Researcher: An arginine stands out among the leucines and isoleucines of this site on our target, the bacterial co-chaperonin GroES. The binder is a 93-residue helical minibinder.

Target sequence: MNLTPLRDRVILEPKVDEAKSKGGVILPETASKERPHEGTVLAIGTGRRNAKGDVIPMQVRKGDSVIFSEYAGTEIEIEGKKHIIVKEDDILAVL

Starting binder: SEEEARQARIEELRSLIRLIESIIRNINNNLAKYRRQLAGIGEEEAALGGRGAADIALRRRRVQRKMSDNQEILAMMIYQKAQAEAELARLEQ

The predicted pose of the binder on its target:
Amino acid sequence: MNLTPLRDRVILEPKVDEAKSKGGVILPETASKERPHEGTVLAIGTGRRNAKGDVIPMQVRKGDSVIFSEYAGTEIEIEGKKHIIVKEDDILAVL
Amino acid sequence: SEEEARQARIEELRSLIRLIESIIRNINNNLAKYRRQLAGIGEEEAALGGRGAADIALRRRRVQRKMSDNQEILAMMIYQKAQAEAELARLEQ
Repeated sequence: MNLTPLRDRVILEPKVDEAKSKGGVILPETASKERPHEGTVLAIGTGRRNAKGDVIPMQVRKGDSVIFSEYAGTEIEIEGKKHIIVKEDDILAVL
Repeated sequence: SEEEARQARIEELRSLIRLIESIIRNINNNLAKYRRQLAGIGEEEAALGGRGAADIALRRRRVQRKMSDNQEILAMMIYQKAQAEAELARLEQ
């Protein structure tokens, strides 16, 4: 990807939970799909600046698998694929 | 060669601009969706006559946060597009 997010923004490719029909009946209430909480880092910003103008280093890198807040981010579609732009603060853990 | 590098950069910039334009379209679609959601929340609020005020306020705030985030990203994309277009224009003169 040739796009660099600003400040502490991160572009993620969300991991889609596999929900497969087992050769039987799928119960609707148990087959509901929740918002993805895991994603892969595709691009990172240059980092937030502090009051002195120093760049605070990003805590994630391209290729990291991360867990992020359920309601976080802005969903966009790039070339037919879902992406999410989040703030670094919305990333809860690196796997 | 120097001319090959120049042409490669031109192609890179054109590809970046198309990517940014796609993202801008996505964001504008998101904003239109959120505007409709706010209108719907307002209609529901009027119909409820004050019932469920806490739920209504939470839902409105969530949509407004999504809109604000999308507007910030839109500004970032517009800025980056303008920079790419300026460089492209210089390279094509």

Modeller: Every structure and outcome here is a computed prediction, judged at the interface, and none is measured. Binder helix 1 lies against target L3, I76 and I78, while helix 2 meets that arginine, R9, and target L6 and T74. Each mutant is compared with the working design, the best so far.

Researcher: What does E12K+E72D+M76I do to the binder?

Modeller: E12 on helix 1 grazes target N2. On helix 2, E72 forms a salt bridge with target R9, and M76 rests on target L6. The mutant is predicted to be harmful. K12 has no stable contact, D72 hardly reaches R9, and the new isoleucine still meets L6. Shortening the acid may be the cost, though it is not tested alone.

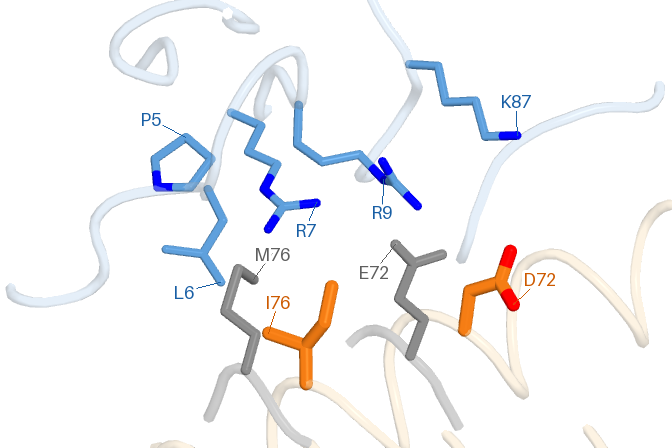
M76I and E72D near target L6, R7 and R9, with old side chains gray, new ones orange and target residues blue. Only one of the repeated predictions is pictured each time, with dashes for its possible hydrogen bonds; the discussion ignores those that don't recur across predictions.

Researcher: And D69A?

Modeller: D69, on helix 2, pairs with target R9 and hydrogen-bonds to target T74. Alanine is expected to hurt badly. The binder can no longer be placed reliably, which suggests that those polar contacts help to anchor it.

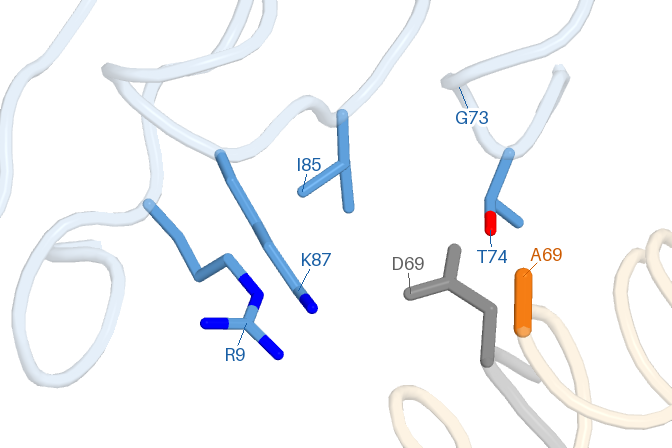
D69A beside target R9, T74 and K87.

Researcher: What about N26D, on helix 1?

Modeller: N26 lies against target I76 and E77 and hydrogen-bonds to the E77 backbone. The replacement is predicted to be harmless, with no gain, so it is not kept. Aspartate loses the packing but retains the bond, which may be the more important part.

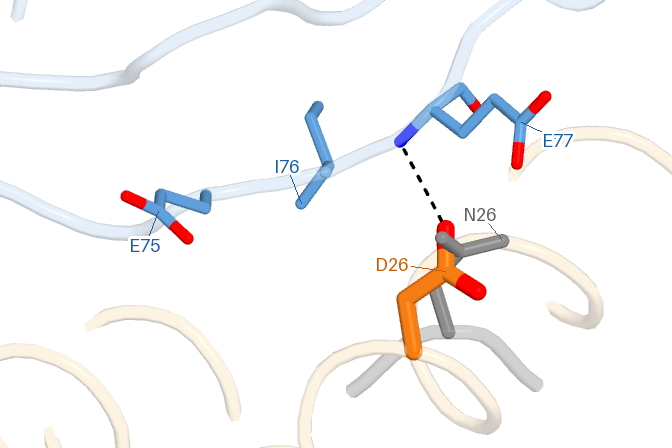
N26D beside target E75, I76 and E77.

Researcher: How does L16A fare?

Modeller: L16, on helix 1, sits against target N2 and L3. This change is expected to hurt. Alanine makes no lasting contact, although binder K66 gains a bond to the backbone of target A72. A methyl group is probably too small to cover this spot.

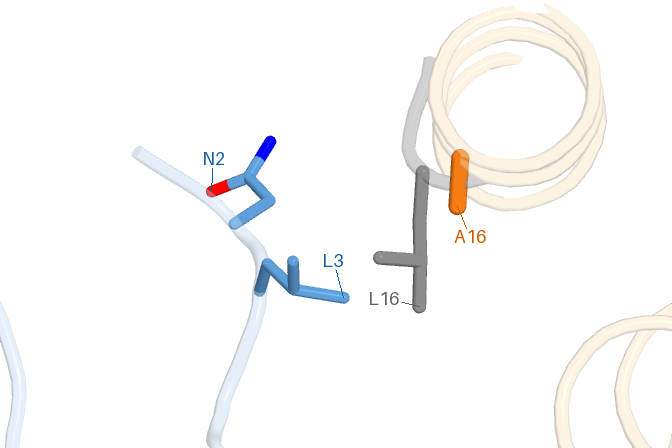
L16A near target N2 and L3.

Researcher: And L16V?

Modeller: It replaces the same leucine against target N2 and L3, and is predicted to be helpful, so it enters the working design. Valine touches N2, while binder L19 now reaches L3. A medium-sized side chain may preserve some cover while letting its neighbour settle in.

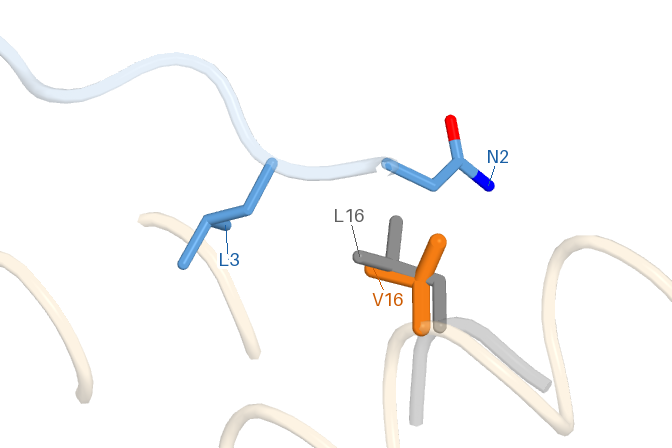
L16V near target N2 and L3.

Researcher: What happens with N26Q?

Modeller: Here N26 touches target I76 and bonds to the target E77 backbone. Glutamine is expected to help and is carried forward. It keeps both contacts and adds packing against E77, plausibly through its extra methylene. The gain comes despite binder I23 leaving target I78, and binder N30 and D69 losing their bonds to target E75 and T74.

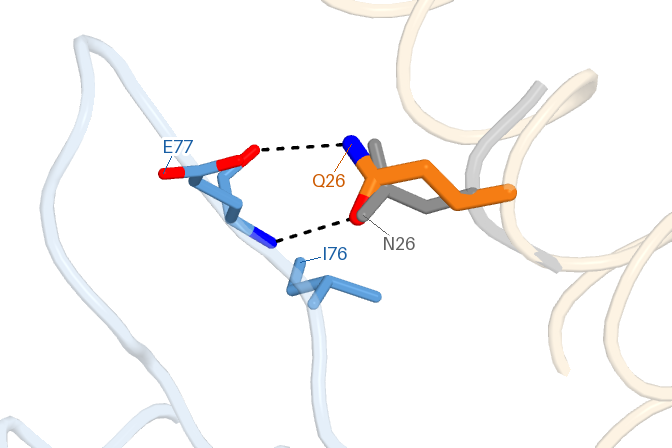
N26Q beside target I76 and E77.

Researcher: What about Q80L, on helix 2?

Modeller: Q80 hydrogen-bonds to the backbone of target T4. Leucine is predicted to be helpful, and it stays. Both L80 and binder Y79 now lean on target L6. Binder M76 reaches target P5 and D69 regains target T74, while E72 loses a salt bridge to target R7. Enclosing the nonpolar L6 seems worth more than the old hydrogen bond.

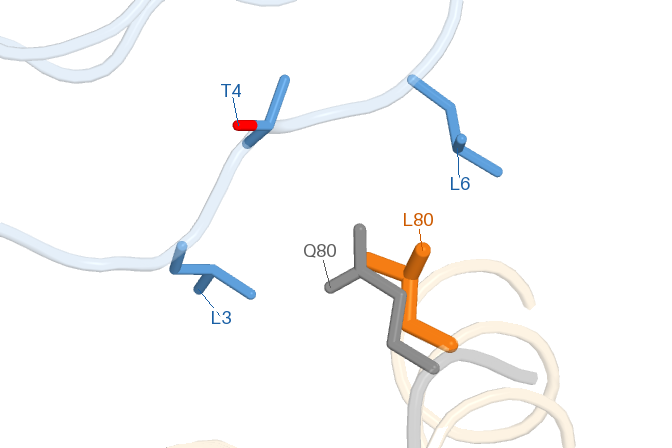
Q80L near target L3, T4 and L6.

Researcher: How does K66Y+I73K+M76V compare?

Modeller: All are on helix 2. K66 bonds to the backbone of target Y71 and G73, I73 nestles against target R9, T74 and I85, and M76 covers target P5, L6 and R9. The combination is predicted to be very harmful. No dependable bound arrangement emerges. A lysine beside R9 could be repelled, but the other replacements may share the blame.

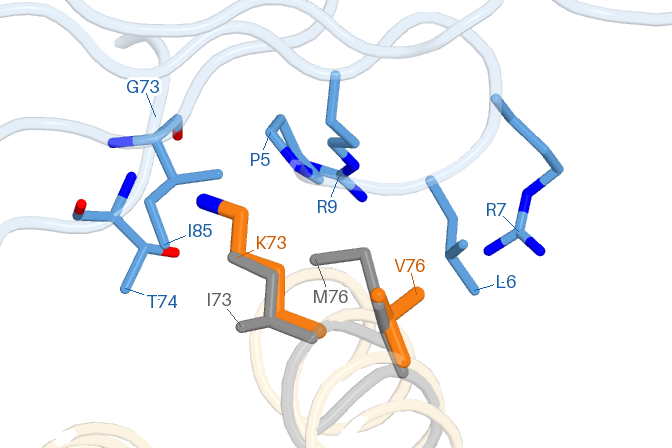
I73K and M76V, laid onto the earlier design's pose, near target L6, R9, T74 and I85.

Researcher: And Q64R?

Modeller: Q64, on helix 2, has no regular contact with the target. The replacement is expected to hurt. Arginine has none either, so the contacts do not explain this result.

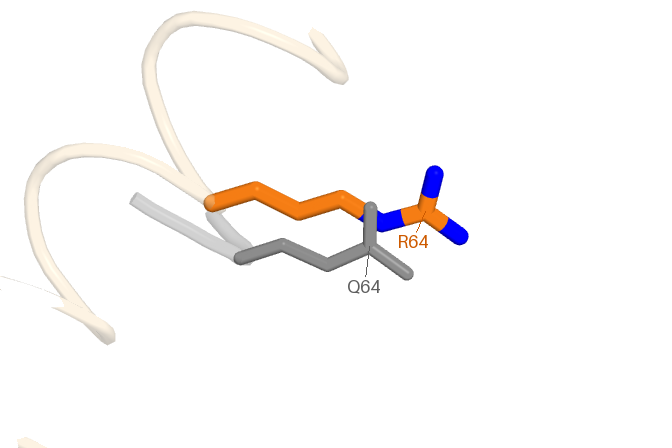
Q64R, with no target residue close enough to be drawn.

Researcher: What does I20W do?

Modeller: I20, on helix 1, rests against target L3. Tryptophan is expected to hurt greatly. It only brushes L3, and binder L19 loses that residue too. Binder K66 loses its bond to target Y71 and D69 its bridge to target R9, although new contacts form along target G73 to E75. The large ring probably fits poorly and shifts the binder.

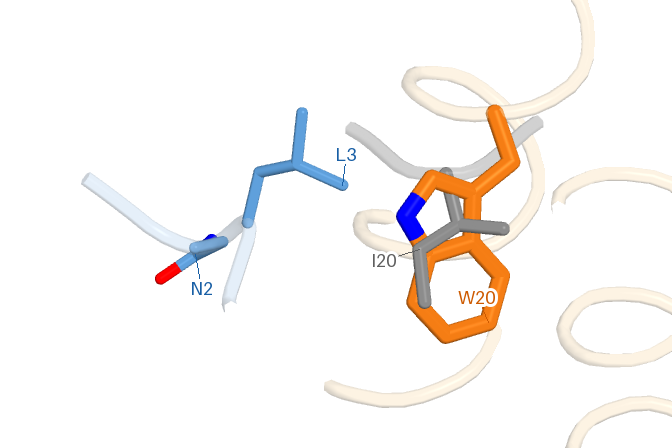
I20W near target N2 and L3.

Researcher: What about E43R+K66L+I73N?

Modeller: E43, on helix 1, has no stable target contact. K66 bonds to the backbone of target Y71 and G73, and I73 lies against target R9, T74 and I85. Together the replacements are predicted to be helpful, and all join the working design. R43 stays out of contact, L66 rests on target Y71 and A72, and N73 hydrogen-bonds to R9 and T74 while still touching I85.

Binder I27 and N30 pick up target T74 and E75, D69 trades R9 and T74 for the G73 backbone, and M76 leaves target P5. Asparagine may suit this partly polar patch, and leucine the aromatic Y71, but neither can be credited alone.

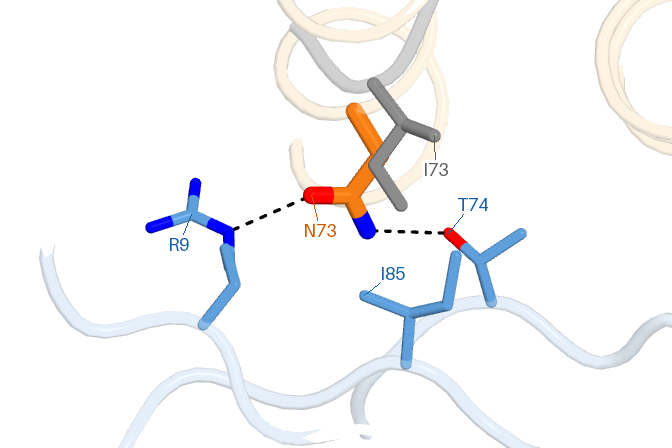
I73N among target R9, T74 and I85.

Researcher: And S15A+R62Q+R65K?

Modeller: S15 on helix 1 skims target N2. On helix 2, R62 lies on target Y71 and R65 pairs with target D90. This mutant is predicted to be harmless but no better, and is set aside. A15 loses contact, while Q62 and K65 keep the old partners, which may explain the tie. K65 also sits near the like charge of target K87, and binder D69 loses a salt bridge to that lysine.

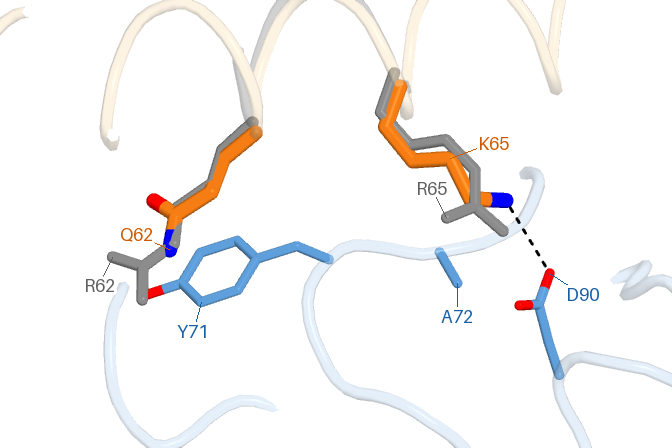
R65K and R62Q near target Y71, A72 and D90.

Researcher: How does S15T+V16H+I27Q fare, on helix 1?

Modeller: S15 and V16 now only graze target N2, and I27 rests on target T74. The set is predicted to be strongly harmful. T15 has no lasting contact, H16 meets target L3, and Q27 still meets T74, while binder N73 gains contacts with target T74 and I85. The contacts do not account for so large a drop, though partly burying polar groups in place of nonpolar ones could.

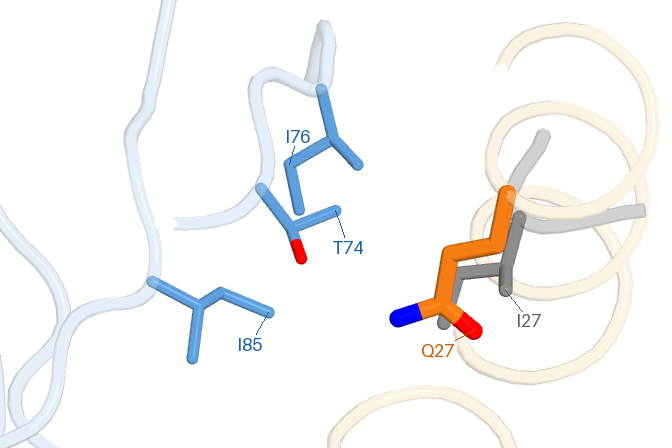
I27Q near target T74, I76 and I85.

Researcher: What about Q26V?

Modeller: Q26 lies along target I76 and E77 and bonds to the E77 backbone. Valine is expected to hurt. It keeps only the I76 contact. Elsewhere, binder N70 loses its bond to target T74, while N73 packs against that threonine and E12 bonds to target N2. Asparagine, aspartate and glutamine all make the backbone bond, so its loss is the likely cause.

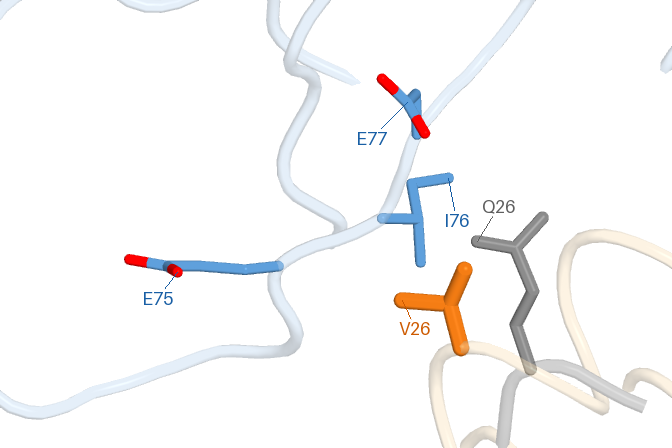
Q26V beside target E75, I76 and E77.

Researcher: And V16L+Q64Y+R65K?

Modeller: V16 brushes target N2, Q64 has no steady partner, and R65 pairs with target D90. The outcome is predicted to be neutral, so the working design stands. L16 takes over target L3 from binder L19, and Y64 remains out of contact. K65 holds D90 but sits near target K87, which again loses binder D69. The earlier advantage of valine may depend on its surroundings, or be masked by the other replacements.

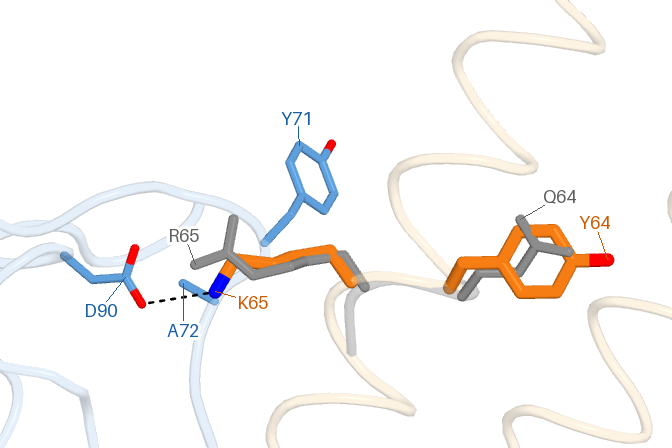
R65K and Q64Y, with target Y71, A72 and D90.

Researcher: What does D69P do?

Modeller: D69 now touches target G73, bonds to its backbone and pairs with target K87, close to the like charge of target D90. Proline is predicted to be harmful. It sits on target A72 and G73, and its backbone bonds to target T74. Binder R62 and N73 gain contacts, but R65 loses target D90, L66 loses A72, and N70 loses its bond to G73. As with alanine, the acid's polar contacts are probably missed, and proline may also strain the helix.

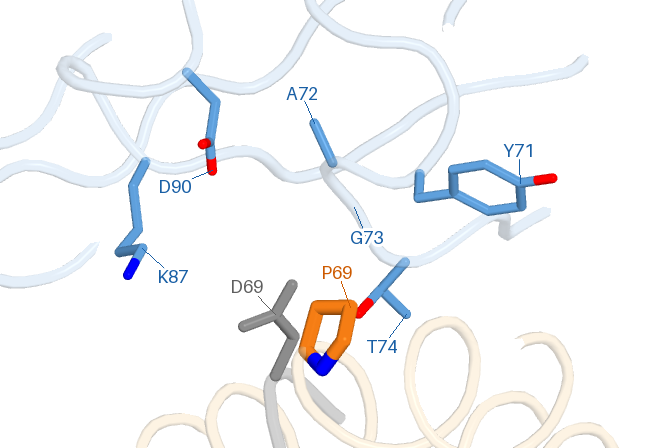
D69P near target A72, G73, T74, K87 and D90.

Researcher: And L19I?

Modeller: L19, on helix 1, spans target L3 and I78. Isoleucine is predicted to be harmless, with no advantage, and is not adopted. It hardly reaches I78, but binder I23 moves onto that residue and E12 bonds to target N2, which may compensate.

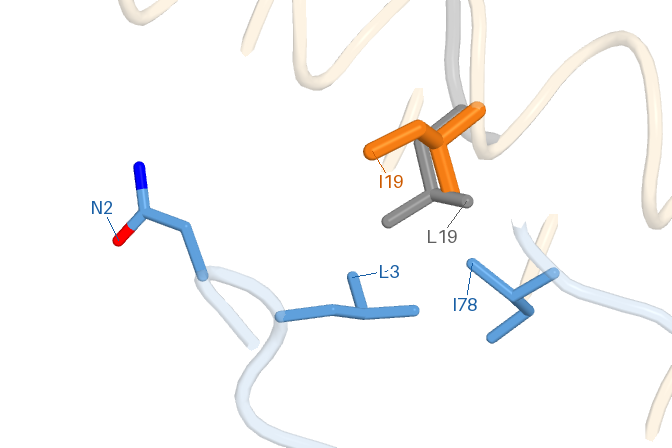
L19I near target N2, L3 and I78.

Researcher: Which design comes out best overall?

Modeller: The one carrying L16V+N26Q+E43R+K66L+I73N+Q80L. It is predicted to be far better than the start, and its interface is modelled with confidence.

Final binder: SEEEARQARIEELRSVIRLIESIIRQINNNLAKYRRQLAGIGREEAALGGRGAADIALRRRRVQRLMSDNQENLAMMIYLKAQAEAELARLEQ

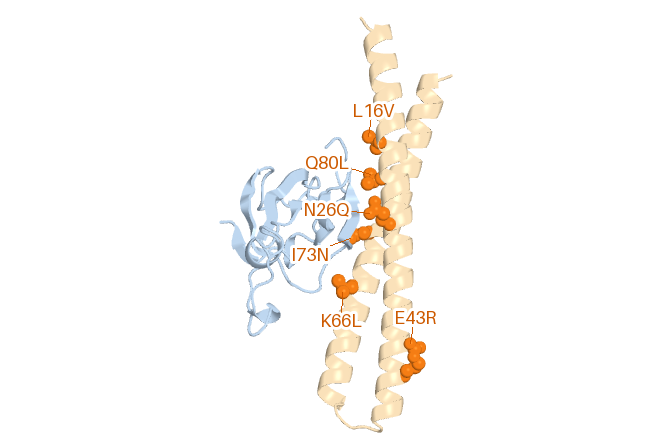
The whole final complex, with the target pale blue, the binder pale orange and side chains that differ from the start as orange spheres.

Researcher: So what does this target want from a binder?

Modeller: The predictions favor nonpolar cover for its nonpolar side chains. Binder L19, I20, I23 and M77 cover target L3, I76 and I78, and binder M76, Y79 and L80 surround target L6. Position 16 does well with a mid-sized residue such as valine. Along the target strand, binder I27 rests on T74, while Q26 and N30 supply amides that bond to the backbone.

Around target R9, T74 and K87, the predictions favor polar partners: acids at binder 69 and 72, and asparagines at 70 and 73. Nearby, binder L66 covers target Y71 and R65 pairs with target D90. The support for N73 and L66 comes only from a combined mutant.

They argue against alanine at binder 16, a bulky ring at 20, a side chain that cannot hydrogen-bond at 26, and alanine or proline at 69. Arginine at 64 is also disfavored, for no evident reason. Less certainly, since each comes with other replacements, they disfavor a shorter acid at 72, a positive charge at 73, and polar residues at 16 and 27.